Minibinder variants against a DUF4160 domain-containing protein

The target was a DUF4160 domain-containing protein, possibly just one domain of it.

Target sequence: MPVILRIKGLKFFFYSNEGQPPEPAHIHVRHAGSEAKFWLTPEVKLARNDGFDAHTLRRIEKLVTLHRKLFEDSWNEYIT

Starting binder sequence: MRMIRRVRRRLSRAAARADVNAFGEASLEALNVADRTGDDRLMTEMVLRFEARLRRNLRRARRAQ

This is the structural model for those sequences.
Amino acid sequence: MPVILRIKGLKFFFYSNEGQPPEPAHIHVRHAGSEAKFWLTPEVKLARNDGFDAHTLRRIEKLVTLHRKLFEDSWNEYIT
Amino acid sequence: MRMIRRVRRRLSRAAARADVNAFGEASLEALNVADRTGDDRLMTEMVLRFEARLRRNLRRARRAQ
């Protein structure tokens, strides 16, 4: 489970089994007992939320958008 | 302003070291400064410039393994 970025207890990561079945590039974010999934392409978009409130999700989305290229590069290195 | 210079230094150092976590912390500080000053575009462009350097250095480090 590669962790790509850690910010103030948020972990941005891929699961080890990503790519089976093939999916568009995405990133998981975990903090405490909460987790979310964001698609990276064709645009940053929330795919799933388990436990984050709306204010926190908005802040996380800004971080995912800011670091989109880093996450896409990492996806290509680890998953494809 | 001194906050902008501090953030730029943190981003630059983290990128040079290929230190992703230090870069993430500095990028959050950059977003907070942008929110406060309204200079979102300037701060975003600064972060992305150093992130390009970070990404290059990460690729170099992985190839050396």

All structures and effects on binding here came from computational prediction, so they are plausible estimates and not measurements.

Variant 1 changed the starting binder, the first parent, at Asn21 to Ser, Ser27 to His and Arg55 to Met. In helix 2, Asn21 had hydrogen-bonded to the backbone of target Arg6, and Ser27 to target His67. In helix 3, Arg55 had lain against target Lys69 and Leu70 and formed a salt bridge with Asp73. Set against the parent, predicted affinity came out far behind. No reliable complex emerged, so the loss could not be traced to one change.

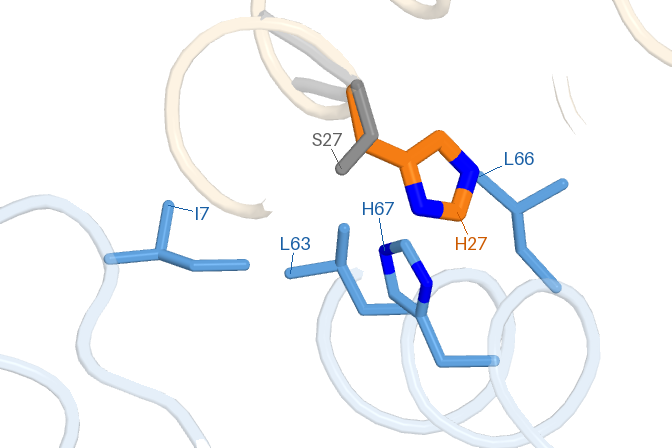
Ser27 to His, laid onto the parent's pose near target Ile7, Leu63, Leu66 and His67, with the old side chain gray, the new one orange and target residues blue. Each close-up shows one of several predicted models, with close polar atoms joined by dashes; the text follows the consensus of the predictions, so the two can differ.

Variant 2 changed Val20 to Phe in helix 2, where the valine had rested on target strand residue Leu5. Predicted affinity went down sharply. The binder could not be placed with confidence, perhaps because the ring needed more room than this site offered.

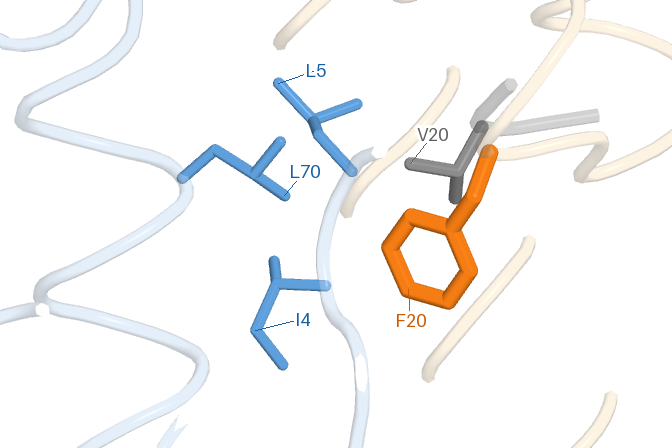
Val20 to Phe, with target Ile4, Leu5 and Leu70.

Variant 3 combined Asn21 to Asp, Leu28 to Glu and Arg36 to Glu, all in helix 2. Asn21 had contacted target Arg6, Leu28 had touched target Ile7 and Lys8, and Arg36 had no lasting partner. The prediction was a better binder. Asp21 formed a salt bridge with target Arg6, while Glu28 kept the Ile7 contact and added a salt bridge and a backbone hydrogen bond with target Arg59. Binder Leu31 also reached that arginine. Matching acids to the target's basic residues probably helped, though no change was isolated. This variant became the parent.

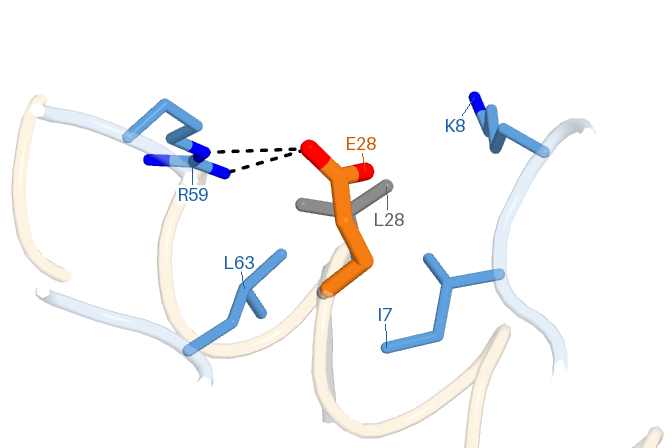
Leu28 to Glu, with target Ile7, Lys8, Arg59 and Leu63.

Variant 4 changed Asp21 to Tyr and, in helix 3, Thr44 to Gly and Glu51 to Ile. Asp21 had paired with target Arg6, Thr44 had grazed target Leu66, and Glu51 had hydrogen-bonded to target His67 and touched Leu70. Modelling placed it far below the parent, without a dependable pose. Removing the acid at 21 or putting flexible glycine in a helix could each have contributed.

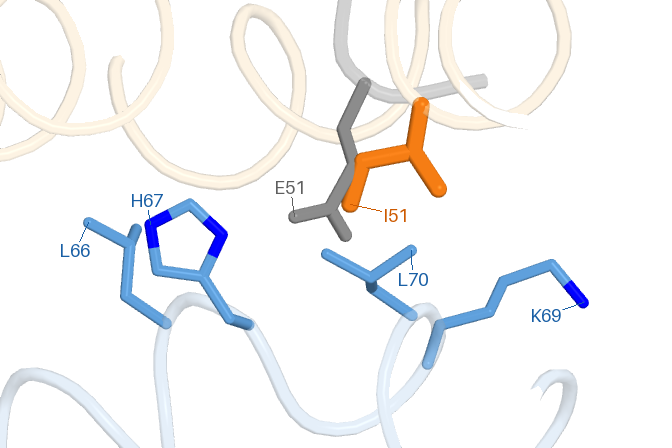
Glu51 to Ile, with target Leu66, His67, Lys69 and Leu70.

Variant 5 changed Val20 to Ile, Glu25 to Asn and Glu28 to Tyr along helix 2. Val20 had touched target Leu5, Glu25 had hydrogen-bonded to the backbone of target loop residue Lys8, and Glu28 had engaged target Ile7 and Arg59. Its computed affinity came out behind the parent's. Ile20 and Asn25 preserved the old contacts. Tyr28 lay against target Ile7, Lys8 and Leu63 but gave up the bonds to Arg59, suggesting that extra packing did not replace the charge pair.

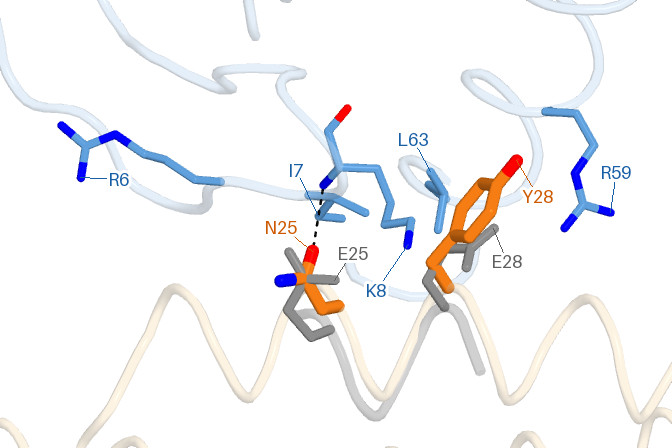
Glu28 to Tyr and Glu25 to Asn, with target Arg6, Ile7, Lys8, Arg59 and Leu63.

Variant 6 changed only Asp21 to Trp, replacing the salt-bridge partner of target Arg6. Predicted affinity fell steeply. The tryptophan still lay against Arg6 but could not form the bridge, and binder Val20 lost its contact with target Leu5. A small acid appeared to suit this strand much better than a bulky ring.

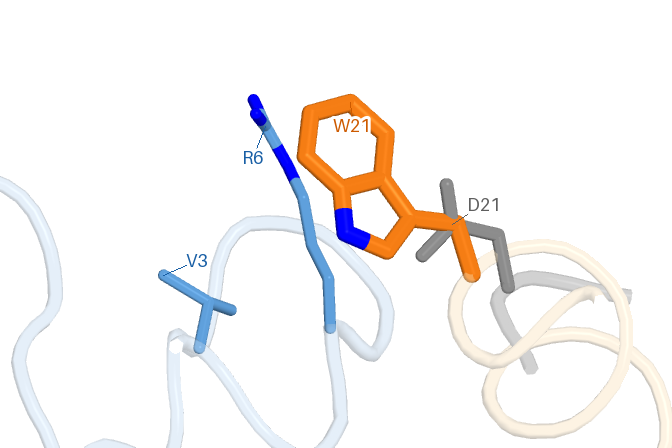
Asp21 to Trp, with target Val3 and Arg6.

Variant 7 combined Ser27 to Thr, Glu28 to Ser and Arg55 to Glu. On the target, Ser27 had engaged His67, Glu28 had met Ile7 and Arg59, and Arg55 had met Lys69, Leu70 and Asp73. The result was a far worse predicted binder, with no trustworthy pose. The changes removed salt-bridging groups and would have set an acid opposite target Asp73, both plausible costs.

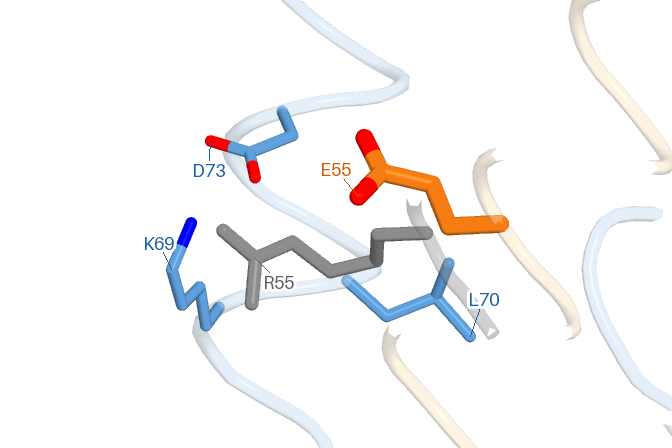
Arg55 to Glu, with target Lys69, Leu70 and Asp73.

Variant 8 changed Asn32 to Asp in helix 2, where the amide had hydrogen-bonded to target Arg59. The prediction placed it below the parent. Asp32 formed salt bridges with target Lys8 and Arg59, but binder Val20 left target Leu5 and binder Arg62 lost its bridge to target Glu77. In this parent, the local gain may have come with a shift that cost distant contacts.

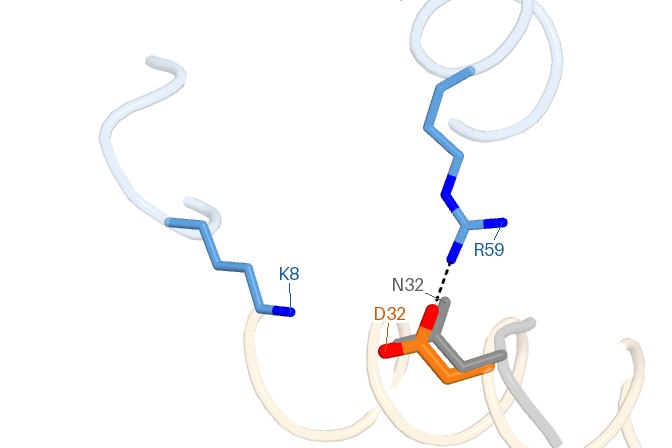
Asn32 to Asp, with target Lys8 and Arg59.

Variant 9 changed Gly24 to Trp in helix 2. The glycine had only brushed target Leu5, Arg6 and Ile7. Against the parent, modelled affinity came out far behind. Trp24 reached target Leu5, Ile7, Phe12, Leu63, His67 and Phe71, and more packing appeared elsewhere. However, binder Val20 lost target Leu5, Asp21 lost its bridge to target Arg6, and Glu25 lost its hydrogen bond to target Lys8. The ring probably wedged the helix out of position along the strand.

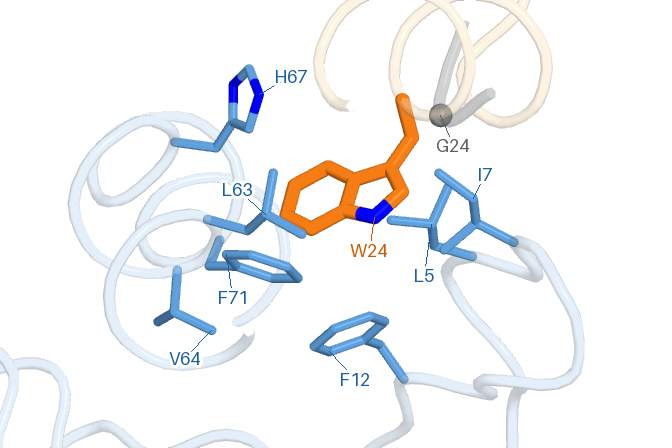
Gly24 to Trp, with target Leu5, Ile7, Phe12, Leu63, Val64, His67 and Phe71.

Variant 10 changed Leu31 to Phe in helix 2, where the leucine had nestled among Arg59, Leu63 and Leu66 on the target helix. Predicted affinity dropped a long way, and the binder's placement became uncertain. A rigid, flat ring presumably fitted that surface less well than branched leucine.

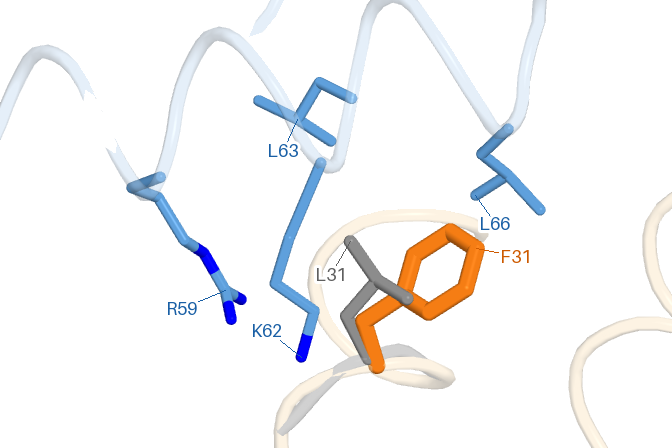
Leu31 to Phe, laid onto the parent's pose, with target Arg59, Lys62, Leu63 and Leu66.

Variant 11 combined Gly24 to Leu, Ser27 to Tyr and Leu48 to Ile. Gly24 had sat close to the target strand, Ser27 had hydrogen-bonded to target His67, and Leu48 in helix 3 had lightly touched target Leu66. It was modelled as a much worse binder and gave no convincing complex. Crowding at the small positions 24 and 27 seemed likely, in line with the Trp24 result.

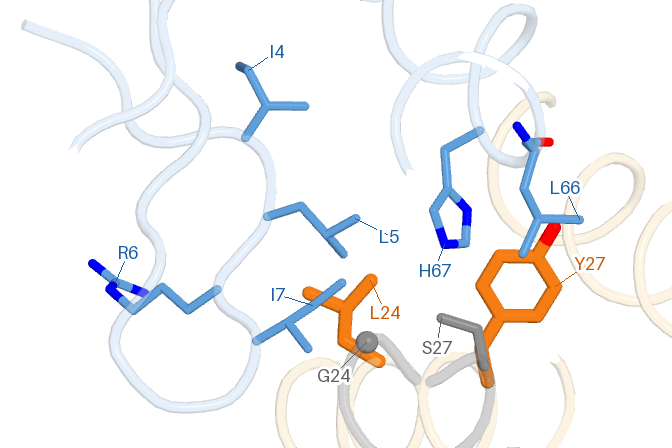
Ser27 to Tyr and Gly24 to Leu, laid onto the parent's pose, with target Leu5, Arg6, Ile7, Leu66 and His67.

Variant 12 changed Val47 to Tyr, Arg55 to Asn and Arg62 to Lys, all in binder helix 3. Val47 had rested on target Leu66, while Arg55 and Arg62 had paired with target Asp73 and Glu77, respectively. Computation put it far below the parent and left the pose unresolved. Short, neutral asparagine could not have kept the Asp73 bridge, though the other changes may also have mattered.

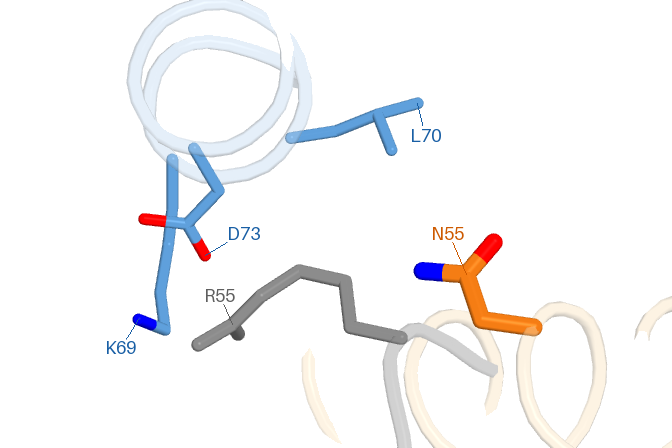
Arg55 to Asn, with target Lys69, Leu70 and Asp73.

Variant 13 combined Asn32 to Asp, Leu42 to Glu and Glu51 to Ala. Asn32 had hydrogen-bonded to target Arg59, Leu42 in helix 3 had made no persistent target contact, and Glu51 had touched target His67 and Leu70. Its predicted affinity came out ahead, and it became the parent. Asp32 bridged to target Arg59, while neither Glu42 nor Ala51 settled against the target. Binder Asp21 gained a hydrogen bond to the backbone of target Arg6, and Glu25 and Glu28 gained packing against target Ile7 and Leu63, respectively. Since Asp32 alone had been unfavorable, the gain apparently required at least one of the other changes. Trimming residue 51 may have let helix 2 sit more snugly.

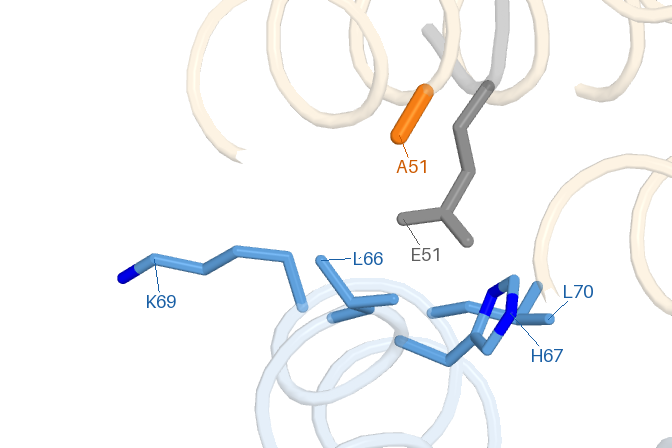
Glu51 to Ala, with target Leu66, His67, Lys69 and Leu70.

Variant 14 changed Val20 to Thr, Glu25 to Ala and Ser27 to Thr. On the target, Val20 had touched Leu5, Glu25 had lain along Ile7 and Lys8 and bonded to the latter's backbone, and Ser27 had bonded to His67. Expected affinity went down greatly, with no credible pose. Alanine could not supply the side-chain hydrogen bond, and threonine may have been too polar at 20 or too bulky at 27.

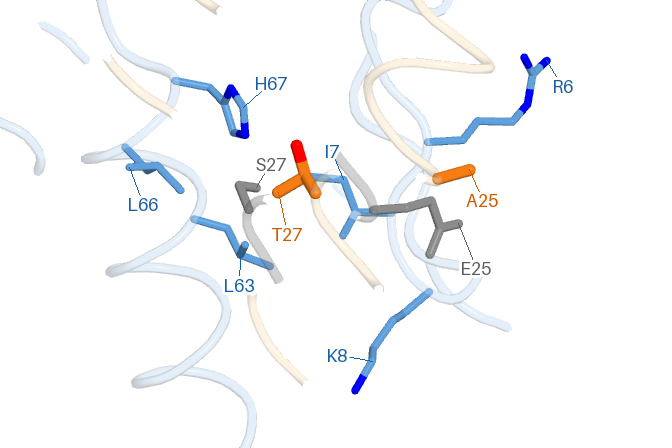
Ser27 to Thr and Glu25 to Ala, with target Arg6, Ile7, Lys8, Leu63, Leu66 and His67.

Variant 15 changed Asp40 to Glu in helix 3, where the aspartate had lacked a consistent target partner. This gave a better predicted binder, which became the parent. Glu40 formed a salt bridge with target Lys62, and binder Thr44 now rested on target Leu66. The charge was unchanged, so the benefit likely came from the reach of the extra methylene group.

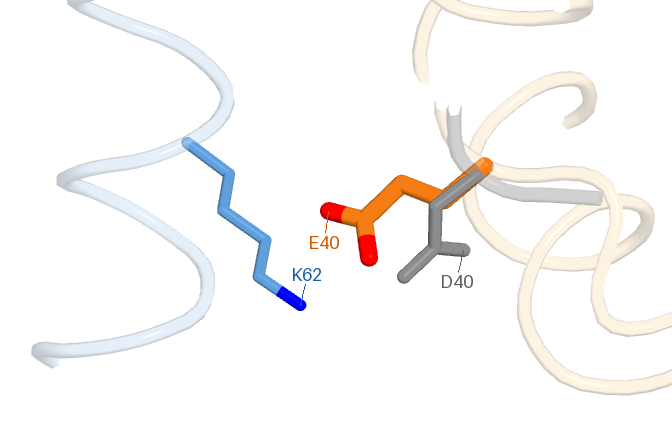
Asp40 to Glu, with target Lys62.

Variant 16 combined Val20 to Ile, Phe23 to Tyr and Arg55 to His. Val20 had touched target Leu5, Phe23 in helix 2 had leaned on target His67, and Arg55 had spanned target Lys69, Leu70 and Asp73. Modelling ranked it far below the parent. His55 kept only Leu70, Tyr23 switched to Leu5, and Ile20 added target Arg6. Binder Asp21 lost its packing and backbone hydrogen bond with Arg6. Although the binder's own Arg59 gained a bridge to target Glu77, that apparently did not offset the missing Asp73 pair and the rearranged strand contacts.

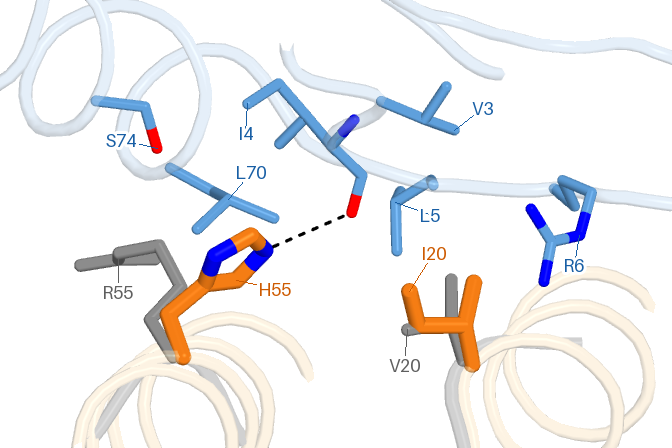
Arg55 to His and Val20 to Ile, with the old binder laid onto the new pose near target Val3, Ile4, Leu5, Arg6, Leu70 and Ser74.

Variant 17 changed Glu25 to Asn, Asp32 to Gln and Val47 to Leu. Glu25 had contacted target Ile7 and Lys8, Asp32 had paired with target Arg59, and Val47 had touched target Leu66. Computed affinity came out far behind the parent's. Asn25 kept the hydrogen bond but lost the packing, Gln32 only skimmed target Arg59, and Leu47 stayed on Leu66. Binder Glu28 lost its backbone hydrogen bond with target Arg59, and Leu31 came away from target Arg59 and Leu66. A looser hold around that arginine probably contributed.

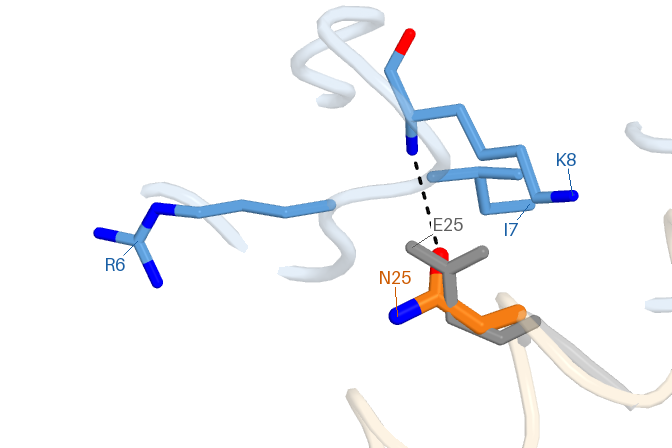
Glu25 to Asn, with target Arg6, Ile7 and Lys8.

Variant 18 changed Arg55 to Pro. The arginine had stretched over target Lys69 and Leu70 to pair with Asp73. Predicted affinity went down heavily. Pro55 touched only Lys69. Beyond the lost bridge and packing, proline lacks the backbone amide hydrogen that a helix uses, so it may also have distorted helix 3.

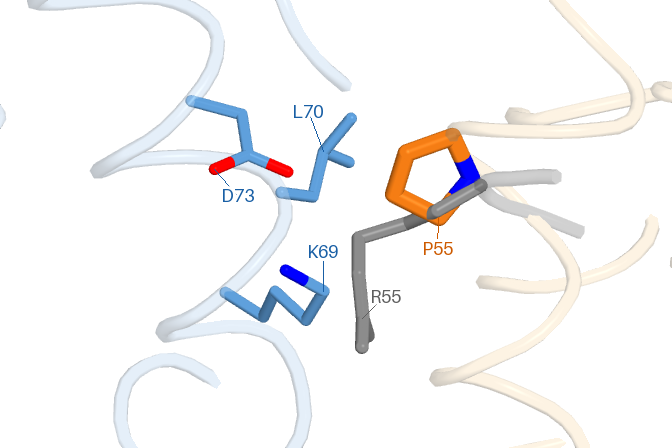
Arg55 to Pro, with target Lys69, Leu70 and Asp73.

Variant 19 combined Phe23 to Asn, Glu25 to Gln and Asp32 to Gln. Phe23 had met target His67, Glu25 target Ile7 and Lys8, and Asp32 target Arg59. The prediction was a far worse binder with no well-defined placement. Losing an aromatic contact while neutralizing acids that faced a basic surface was a plausible cause, but the effects could not be separated.

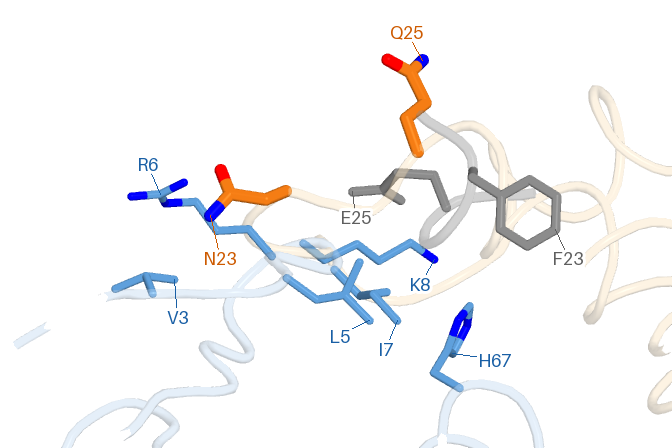
Glu25 to Gln and Phe23 to Asn, laid onto the parent's pose, with target Val3, Leu5, Arg6, Ile7, Lys8 and His67.

The best design overall was variant 15, which had a confidently modelled interface and was predicted to bind far better than the start. It carried Asn21 to Asp, Leu28 to Glu, Asn32 to Asp, Arg36 to Glu, Asp40 to Glu, Leu42 to Glu and Glu51 to Ala.

Final binder sequence: MRMIRRVRRRLSRAAARADVDAFGEASEEALDVADETGDEREMTEMVLRFAARLRRNLRRARRAQ

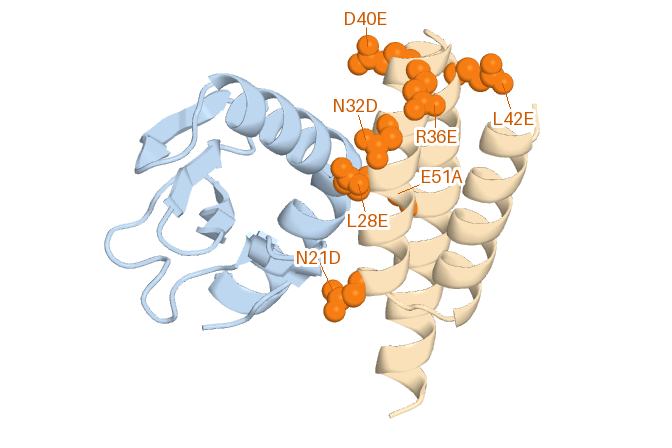
The whole final complex, with the target pale blue, the binder pale orange and side chains that differ from the start as orange spheres.

The predictions favored a binder that matched the target's charges around a compact nonpolar center. Acids faced the basic side: binder Asp21 paired with target Arg6, Glu25 and Glu28 engaged target Lys8, Glu28, Asp32 and Asp35 surrounded target Arg59, and Glu40 reached target Lys62 where aspartate had not. Asp32 was favored only alongside other changes. On the acidic side, binder Arg55 and Arg62 paired with target Asp73 and Glu77. Every variant that replaced Arg55 fared far worse, although only proline was tried alone.

Between these charges, the preferred design kept binder Val20 on target Leu5, aromatic Phe23 and small, polar Ser27 at target His67, and Leu31, Thr44, Val47 and Leu48 around target Leu66. Glycine suited binder position 24, and alanine sufficed at 51. The predictions argued against large rings at binder positions 20, 21, 24 and 31 and, less directly, against enlarging Ser27 or neutralizing the helix 2 acids. Added contacts were not enough when they displaced the binder's hold on the target stretch from Leu5 to Lys8.